# Fitting a minibinder to 3-demethoxyubiquinol 3-hydroxylase

The surface this binder covered on 3-demethoxyubiquinol 3-hydroxylase was mostly greasy: two helical stretches rich in leucine, alanine and valine, with an arginine and a lysine near one end. A 63-residue minibinder lay across it as two helices joined by a loop. All structures and outcomes here were computed predictions, and none was checked by experiment.

Target sequence: MALRRPGVRKGGVRRNPRKSPSGHQRLSEQPGVTRGSAVEEMVRVDHAGEYGAVRIYSGQLAVFERLPHKRKITASLLHMRDEEVEHLSKFNELIRERGVRPTVLTPFWHVAGFALGAATALMGEKAAHACTAAVEEVIDDHYRGQIEKLKDLGGEEAELAETIEKFRQEEVRHKEEALAEGAEQAVGYPLLSGVIRTGCKLAIRVAEKV

Starting binder: SKLKIQLKAALALLAILGGTIKAAAKFAKDKYSDKTKEEFKEFNKFLAKAAKKLIKIFEKEEQ

Predicted structure:
């Protein structure tokens, strides 16, 4: 039986046991949390996040790209989306290489990202930049936490931490460019930013488990 | 007016966020903790408050 031959991890593990109704913990429902399982959740949620970012920029571009007086923001959004596509391509590789299941919620992010991007662009350039700044701020914080955990795990996960750090720096640049273009001057900025940041944080928590 | 269009877009944004979270929560409700489910409810309350505030903000901008 394969289960009786522990792999490279020691630990012949004590899948831990039991205590159902007699205790608070249901032993039969207690899968061990492994370092591999934690990294798989990171890859799953990061893949979903990069997919959503591509969709957000695509929605904003759908509003701006046919307007001749919006060529500057269109060029910026095209460049930012291209970088997110490269990030997404890397997480597609990691999904395949590590056998990670992508989130089952992709259809919702497919529609929601585009709609968020289009709605903020219809509010104007400053609101589109406010969306970018808010999303990238949440992603920056998210990636920082992952990088710390991956460095603590060491080994090949240190290489993943370096990849995510590179992507984080690019996301910070997107945020800084959006702020420089007047994101904070959008009508209703504090409320818009708060709504988008809170929604993004919830989306991350949803995507990492599903 | 341009401000009316922007207000409609802002309200549509709130509806999209709320609707997406509700749909995702319903689709996978047995996969979330009770704490996460409460966070979904609080977010929807926040969106309702945000809608009222956005209307007031855009009415002032039109003045």
């Amino acid at each position: 039986m394969a289960l009786r031959r522990p792999g490279v991890r020691k630990g012949g593990v004590r899948r831990n046991p039991r205590k159902s109704p007699s205790g608070h913990q249901r032993l039969s429902e207690q899968p061990g949390v492994t370092r591999g399982s934690a990294v798989e959740e990171m890859v799953r949620v990061d893949h979903a996040g990069e997919y959503g970012a591509v969709r957000i920029y695509s929605g904003q571009l759908a509003v701006f790209e046919r307007l001749p007086h919006k060529r500057k923001i269109t060029a910026s959004l095209l460049h930012m989306r291209d970088e997110e596509v490269e990030h997404l391509s890397k997480f597609n590789e990691l999904i395949r290489e590590r056998g990670v299941r992508p989130t089952v919620l992709t259809p919702f992010w497919h529609v929601a990202g585009f709609a968020l991007g289009a709605a903020t662009a219809l509010m104007g350039e400053k609101a589109a930049h406010a969306c970018t700044a808010a999303v990238e701020e949440v992603i920056d914080d998210h990636y920082r936490g992952q990088i710390e955990k991956l460095k603590d795990l060491g080994g090949e996960e240190a290489e993943l931490a370096e990849t995510i750090e590179k992507f984080r720096q690019e996301e910070v640049r997107h945020k800084e460019e959006a702020l420089a273009e007047g994101a904070e001057q959008a009508v209703g900025y504090p409320l818009l930013s708060g709504v988008i940041r809170t929604g993004c944080k919830l989306a991350i928590r949803v995507a990492e488990k599903v | 007016s341009k401000l009316k269009i922007q207000l409609k877009a802002a309200l549509a944004l709130l509806a999209i966020l709320g609707g997406t979270i509700k749909a995702a929560a319903k689709f996978a409700k047995d996969k979330y903790s009770d704490k996460t489910k409460e966070e979904f409810k609080e977010f929807n309350k926040f969106l309702a408050k945000a809608a009222k505030k956005l209307i007031k903000i855009f009415e002032k901008e039109e003045q």

Each trial made one or two swaps in the baseline, the best design up to that point. Residues numbered above 100 belong to the target, and all others named here belong to the binder.

## 1. Leucine 54 to phenylalanine

Leu54, in the binder's second helix, rested against the target's Leu191. It would seem from the prediction that swapping it for phenylalanine left affinity much higher. The ring kept Leu191 and also reached Leu192, probably covering this greasy patch more fully. The variant became the baseline.

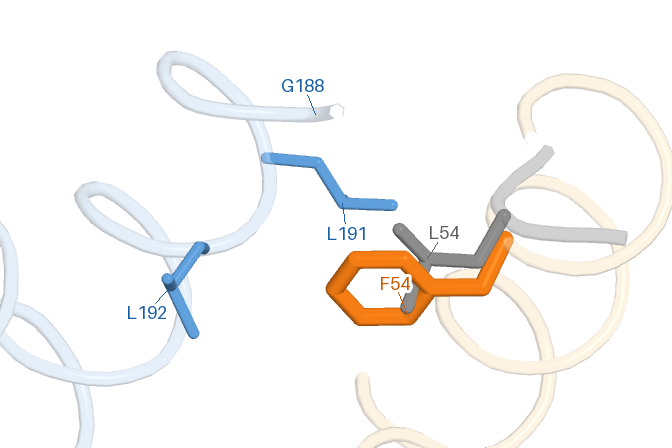
Leucine 54 (gray) to phenylalanine (orange), with the target's Gly188, Leu191 and Leu192 in blue. Here and below, any dashes link polar atoms that lie close in one sampled model; the text follows the consensus of the predictions, so the two can differ.

## 2. Leucine 13 to arginine

In the first helix, Leu13 touched the target's Leu116 and Ala119. The short version for arginine here: much worse predicted binding. The variant could not be placed reliably on the target, plausibly because burying a charge among nonpolar side chains is costly.

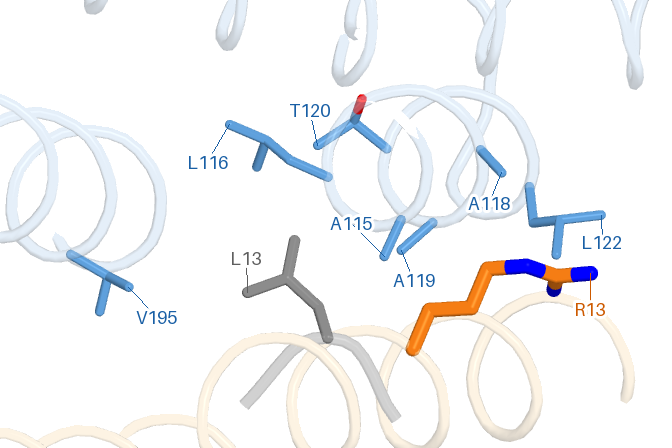
Leucine 13 to arginine, overlaid on the earlier design's pose near target Leu116, Ala119 and Val195.

## 3. Phenylalanine 27 to valine

Phe27, late in the first helix, leaned on the target's Phe108. With valine in its place, predicted binding was preserved. Val27 touched both Leu105 and Phe108, suggesting that a small nonpolar group could stand in for the ring. The baseline kept phenylalanine.

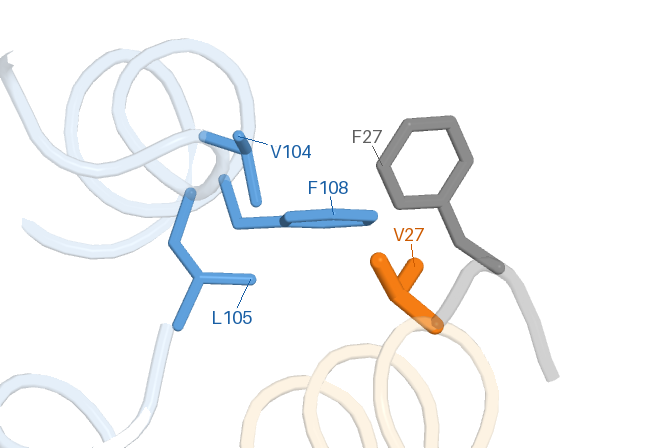
Phenylalanine 27 to valine, beside target Val104, Leu105 and Phe108.

## 4. Lysine 31 to tyrosine

Lys31 ended the first helix, against the target's Val210. The tyrosine variant was built from the baseline and was predicted to be by far the weaker binder. Its position on the target was uncertain, so contacts offered no explanation, though a rigid ring may have fitted less easily than flexible lysine.

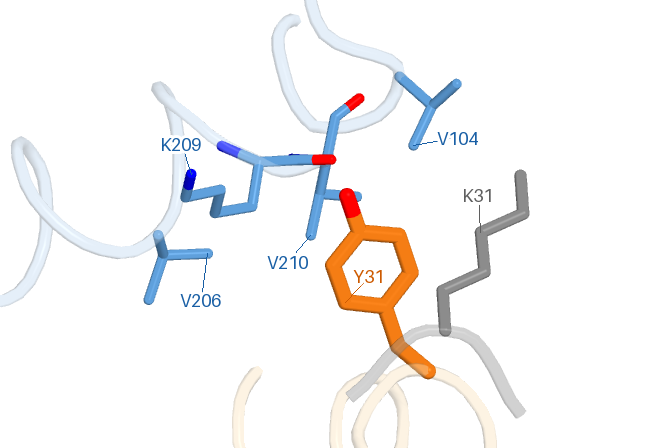
Lysine 31 to tyrosine, overlaid on the earlier design's pose near target Val206, Lys209 and Val210.

## 5. Phenylalanine 54 to valine

Phe54 spanned the target's Leu191 and Leu192. Valine was evaluated in its place and hurt predicted binding badly. No dependable arrangement of the complex emerged. Valine is short and a poor helix former, and either trait could have contributed.

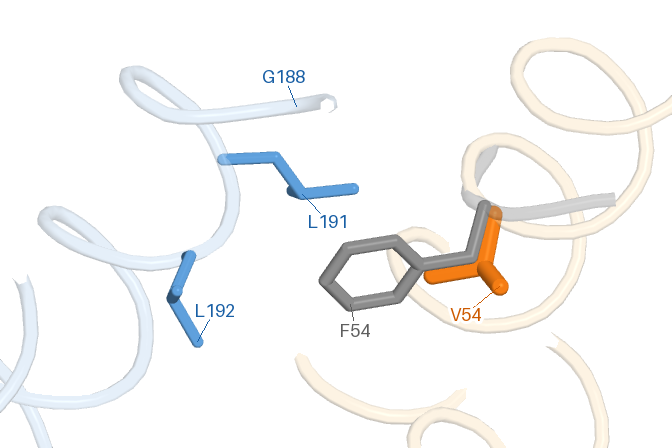
Phenylalanine 54 to valine, with target Gly188, Leu191 and Leu192.

## 6. Phenylalanine 54 to tyrosine

This swap added a hydroxyl to the ring lying on Leu191 and Leu192. Tyrosine, it seemed, left computed affinity lower. It held Leu191 but traded Leu192 for Met123, perhaps because the ring shifted to accommodate its polar tip.

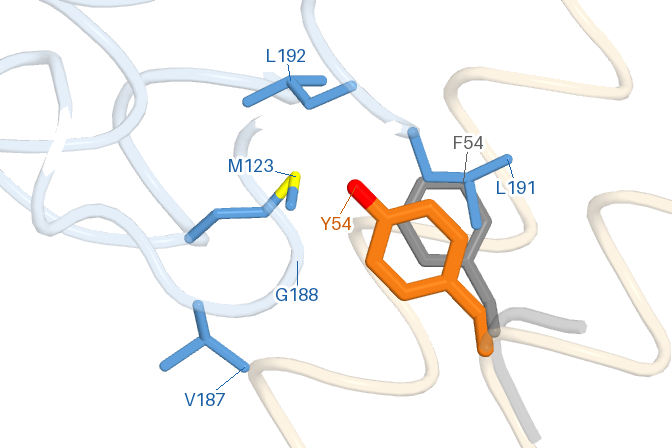
Phenylalanine 54 to tyrosine, among target Met123, Leu191 and Leu192.

## 7. Phenylalanine 54 to serine

Here small, polar serine replaced the ring between the same target leucines. In short, binding was predicted to be worse. Ser54 only grazed Leu191, and the binder's Thr20 lost Ala112. Reduced nonpolar contact was the likely cause, although the contacts did not explain why serine cost less than valine.

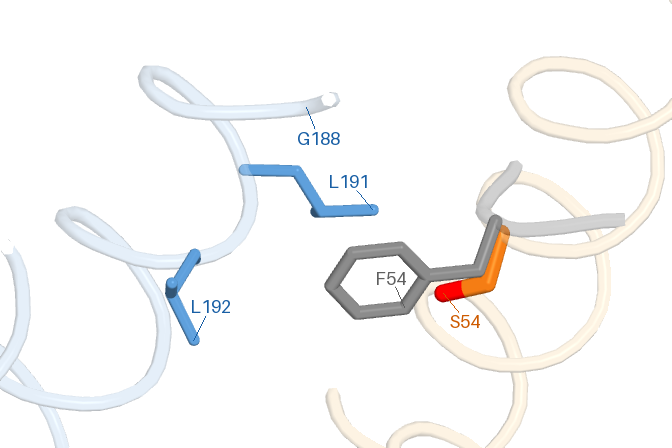
Phenylalanine 54 to serine, with target Gly188, Leu191 and Leu192.

## 8. Lysine 53 to glutamine and phenylalanine 54 to leucine

Both of these neighbours touched the target's Leu191, and Phe54 also met Leu192. Under the paired swaps, modelled binding was severely impaired. Gln53 scarcely reached Leu191, while Leu54 kept it but lost Leu192. That echoed the gap between leucine and phenylalanine in trial 1, though glutamine's share of the loss was unknown.

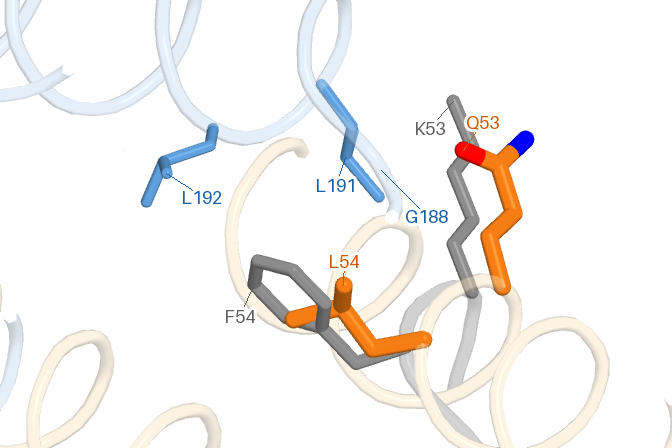
Lysine 53 to glutamine and phenylalanine 54 to leucine, beside target Gly188, Leu191 and Leu192.

## 9. Phenylalanine 40 to tryptophan

Phe40, early in the second helix, sat on the target's Leu202 and Val206. Built from the baseline, the tryptophan variant was a much weaker binder in the prediction. Despite its size, Trp40 merely brushed Leu202 and lost Val206, suggesting that the double ring could not settle into this space.

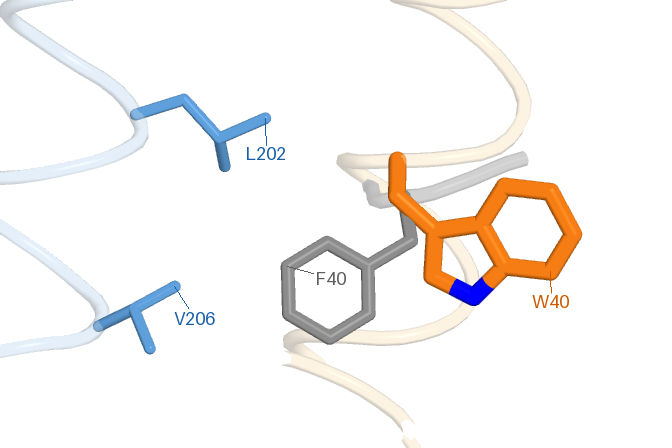
Phenylalanine 40 to tryptophan, with target Leu202 and Val206.

## 10. Glutamine 6 to tyrosine and isoleucine 57 to phenylalanine

Gln6, in the first helix, lay against the target's Met123 and hydrogen bonded to its backbone. Ile57, in the second, touched Gly188 and Leu191. The swaps were evaluated together and greatly hurt predicted binding, leaving no trustworthy pose. A lost hydrogen bond or crowding by either ring might have been responsible.

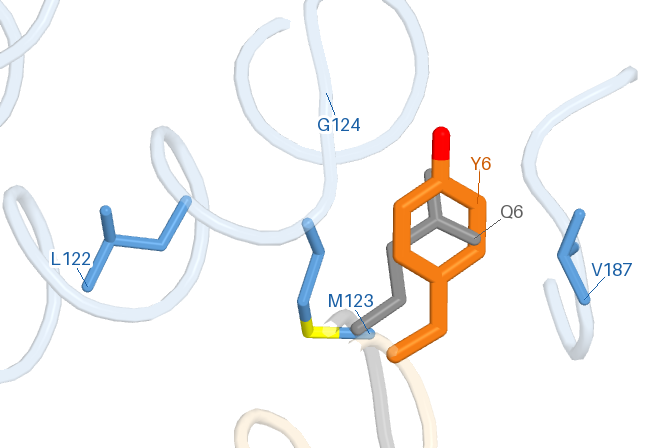
Glutamine 6 to tyrosine, near target Leu122, Met123 and Val187.

## 11. Phenylalanine 27 to isoleucine and phenylalanine 54 to tryptophan

Phe27 contacted the target's Phe108, while Phe54 covered Leu191 and Leu192. It would seem that this pair of swaps left predicted affinity far lower. Both positions kept their partners, with Ile27 adding Leu105 and Trp54 adding Met123. Elsewhere contacts came and went, with Leu13 losing Ala119, for example. Tryptophan's bulk may have nudged the binder aside, but neither swap was tested alone.

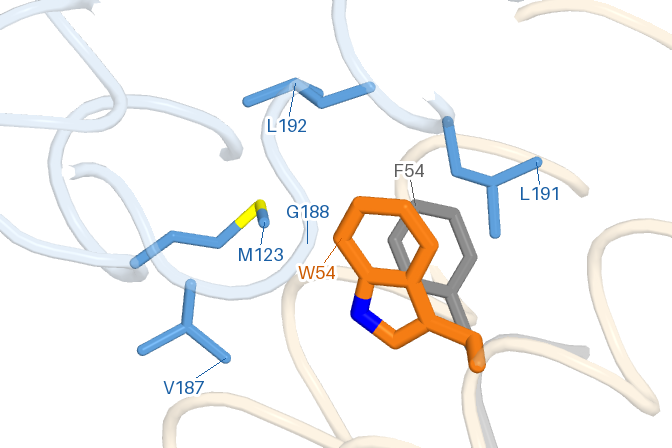
Phenylalanine 54 to tryptophan, among target Met123, Leu191 and Leu192.

## 12. Phenylalanine 40 to histidine

Histidine put a smaller, more polar ring where Phe40 met Leu202 and Val206. The short version: much worse expected binding. The prediction did not settle on a reliable complex, possibly because this nonpolar patch offered histidine's nitrogens no hydrogen bonding partners.

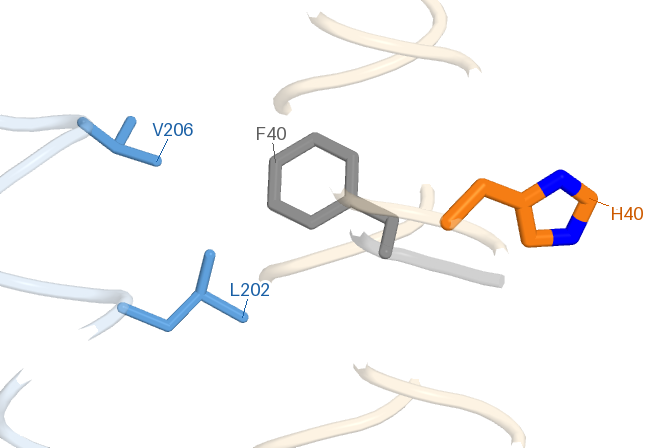
Phenylalanine 40 to histidine, overlaid on the earlier design's pose beside target Leu202 and Val206.

## 13. Leucine 13 to valine

This swap shortened the side chain facing the target's Leu116 and Ala119. Predicted binding under the swap was improved. Val13 kept both partners, while the binder's Ala9 gained Met123 and its Ile16 gained Ala112 and Leu116. Lys31 and Tyr32 both let go of Val210. The smaller residue may have let the first helix sit closer. Val13 joined Phe54 in the baseline.

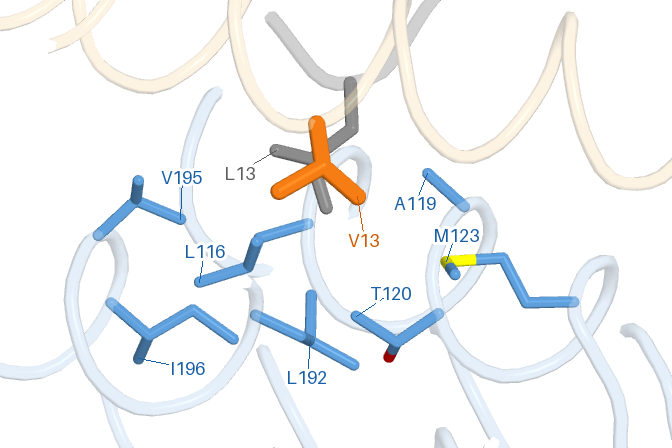
Leucine 13 to valine, surrounded by target Leu116, Ala119, Met123 and Val195.

## 14. Tyrosine 32 to leucine and phenylalanine 40 to isoleucine

Tyr32, in the binder's loop, shared the target's Val206 with Phe40, which also touched Leu202. The double variant was built from the updated baseline and was predicted to be the stronger binder. Leu32 retained Val206, Ile40 kept only Leu202, and Lys31 came to rest against Lys209. Compact nonpolar side chains may have fitted together better than the rings, though neither swap could be credited alone. Both entered the baseline.

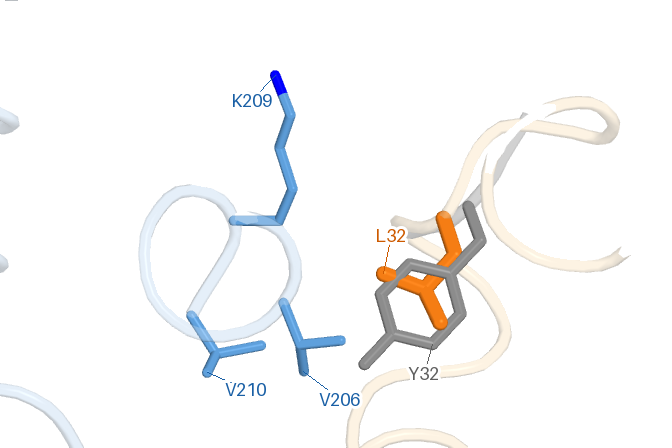
Tyrosine 32 to leucine, near target Val206, Lys209 and Val210.

## 15. Phenylalanine 46 to tyrosine

Midway along the second helix, Phe46 lay over the target's Gly194 and Val195. Tyrosine was evaluated here and neither helped nor hurt computed binding. It kept those contacts and added Thr198, so there was apparently room for a hydroxyl but little reward. The swap was not carried forward.

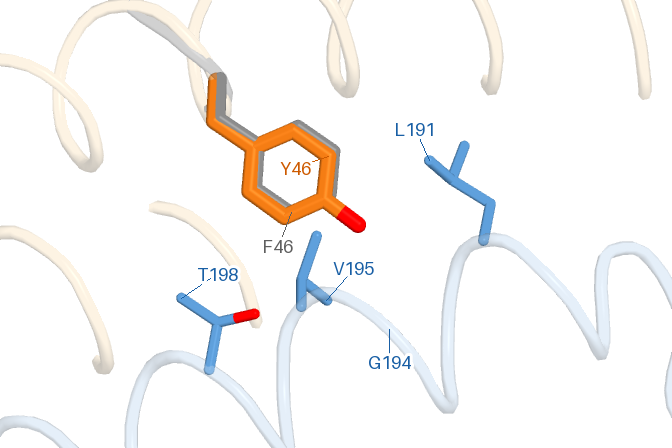
Phenylalanine 46 to tyrosine, with target Gly194, Val195 and Thr198.

## 16. Phenylalanine 58 to tryptophan

Phe58 touched the target's Val187 near the end of the second helix. Tryptophan seemed to leave predicted affinity about where it was. The larger ring kept Val187 and reached Met123, perhaps because the edge of the interface had space to spare. The baseline stayed unchanged.

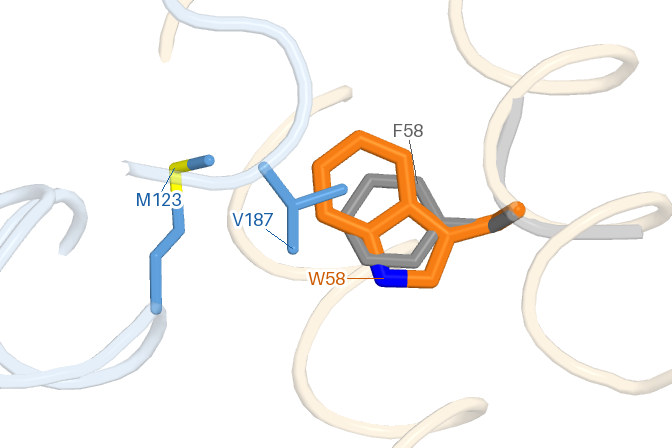
Phenylalanine 58 to tryptophan, beside target Met123 and Val187.

## 17. Threonine 36 to glutamate and phenylalanine 54 to leucine

Thr36, early in the second helix, only skimmed the target's Arg205, while Phe54 held Leu191 and Leu192. The short version for this pair: likely no change in predicted binding. Glu36 formed salt bridges with Arg205 and Lys209, but Leu54 lost Leu192, Leu32 lost Val206 and Ile40 lost Leu202. The charge pairing may have offset the poorer packing, or leucine may have cost less in this baseline. Neither swap was kept.

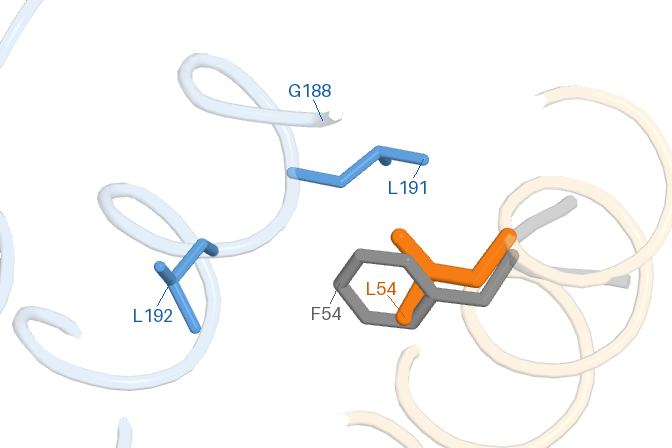
Phenylalanine 54 to leucine, with target Gly188, Leu191 and Leu192.

## 18. Lysine 31 to tryptophan

Lys31 lay alongside the target's Lys209. With tryptophan there, modelled binding was heavily impaired. Trp31 contacted Val104 and Pro107 instead, on the other stretch of the target. Together with trial 4, this suggested that a bulky ring here disturbed how the binder sat.

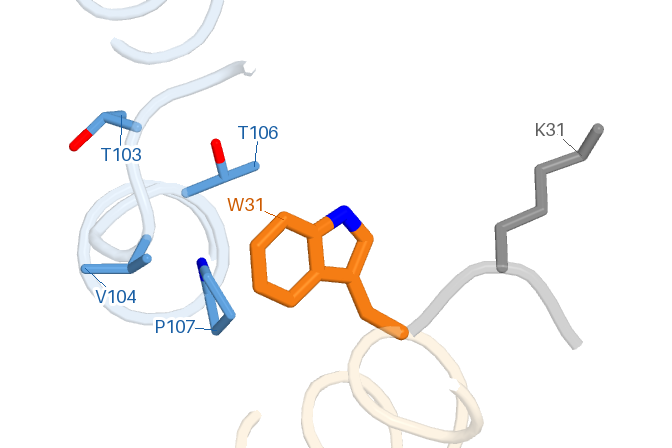
Lysine 31 to tryptophan, with the old binder overlaid on the new pose near target Val104 and Pro107.

## The resulting design

The best design came from trial 14 and was predicted to bind far better than the start, with a confidently modelled interface. It differed from the start by Val13, Leu32, Ile40 and Phe54.

Final binder: SKLKIQLKAALAVLAILGGTIKAAAKFAKDKLSDKTKEEIKEFNKFLAKAAKKFIKIFEKEEQ

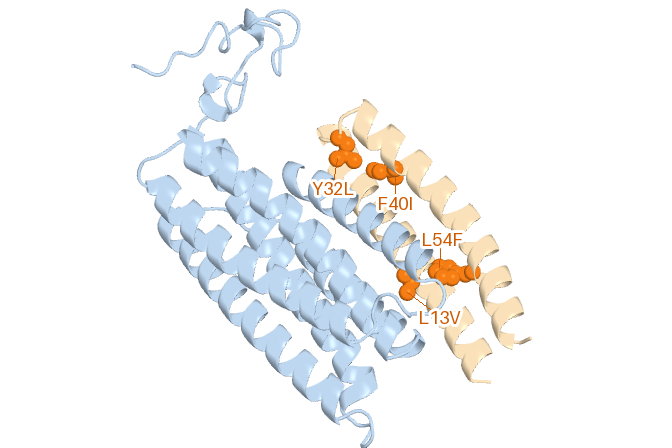
The whole final complex, with the target pale blue, the binder pale orange and side chains that differ from the start as orange spheres.

## What this target wants from a binder

The predictions favored a long nonpolar face with carefully sized side chains. Binder position 54 did best with phenylalanine across the target's Leu191 and Leu192. Position 13 preferred valine to leucine against Leu116 and Ala119, and Leu32 with Ile40 suited Val206 and Leu202 as a pair.

The rest of that face included Ile16, Leu17, Ile21, Phe43 and Leu47, none of which was varied. Polar links came from Gln6 to the backbone of Met123 and from Glu39 to Arg205, though neither was tested in isolation. Positions 27, 46 and 58 accepted valine, tyrosine and tryptophan respectively without predicted gain, so extra contacts alone were a poor guide.

The predictions argued against arginine at 13, large rings in place of lysine at 31, tryptophan or histidine at 40, and valine, serine or tyrosine at 54. On the greasy patches, they favored side chains that were nonpolar and just large enough to fit.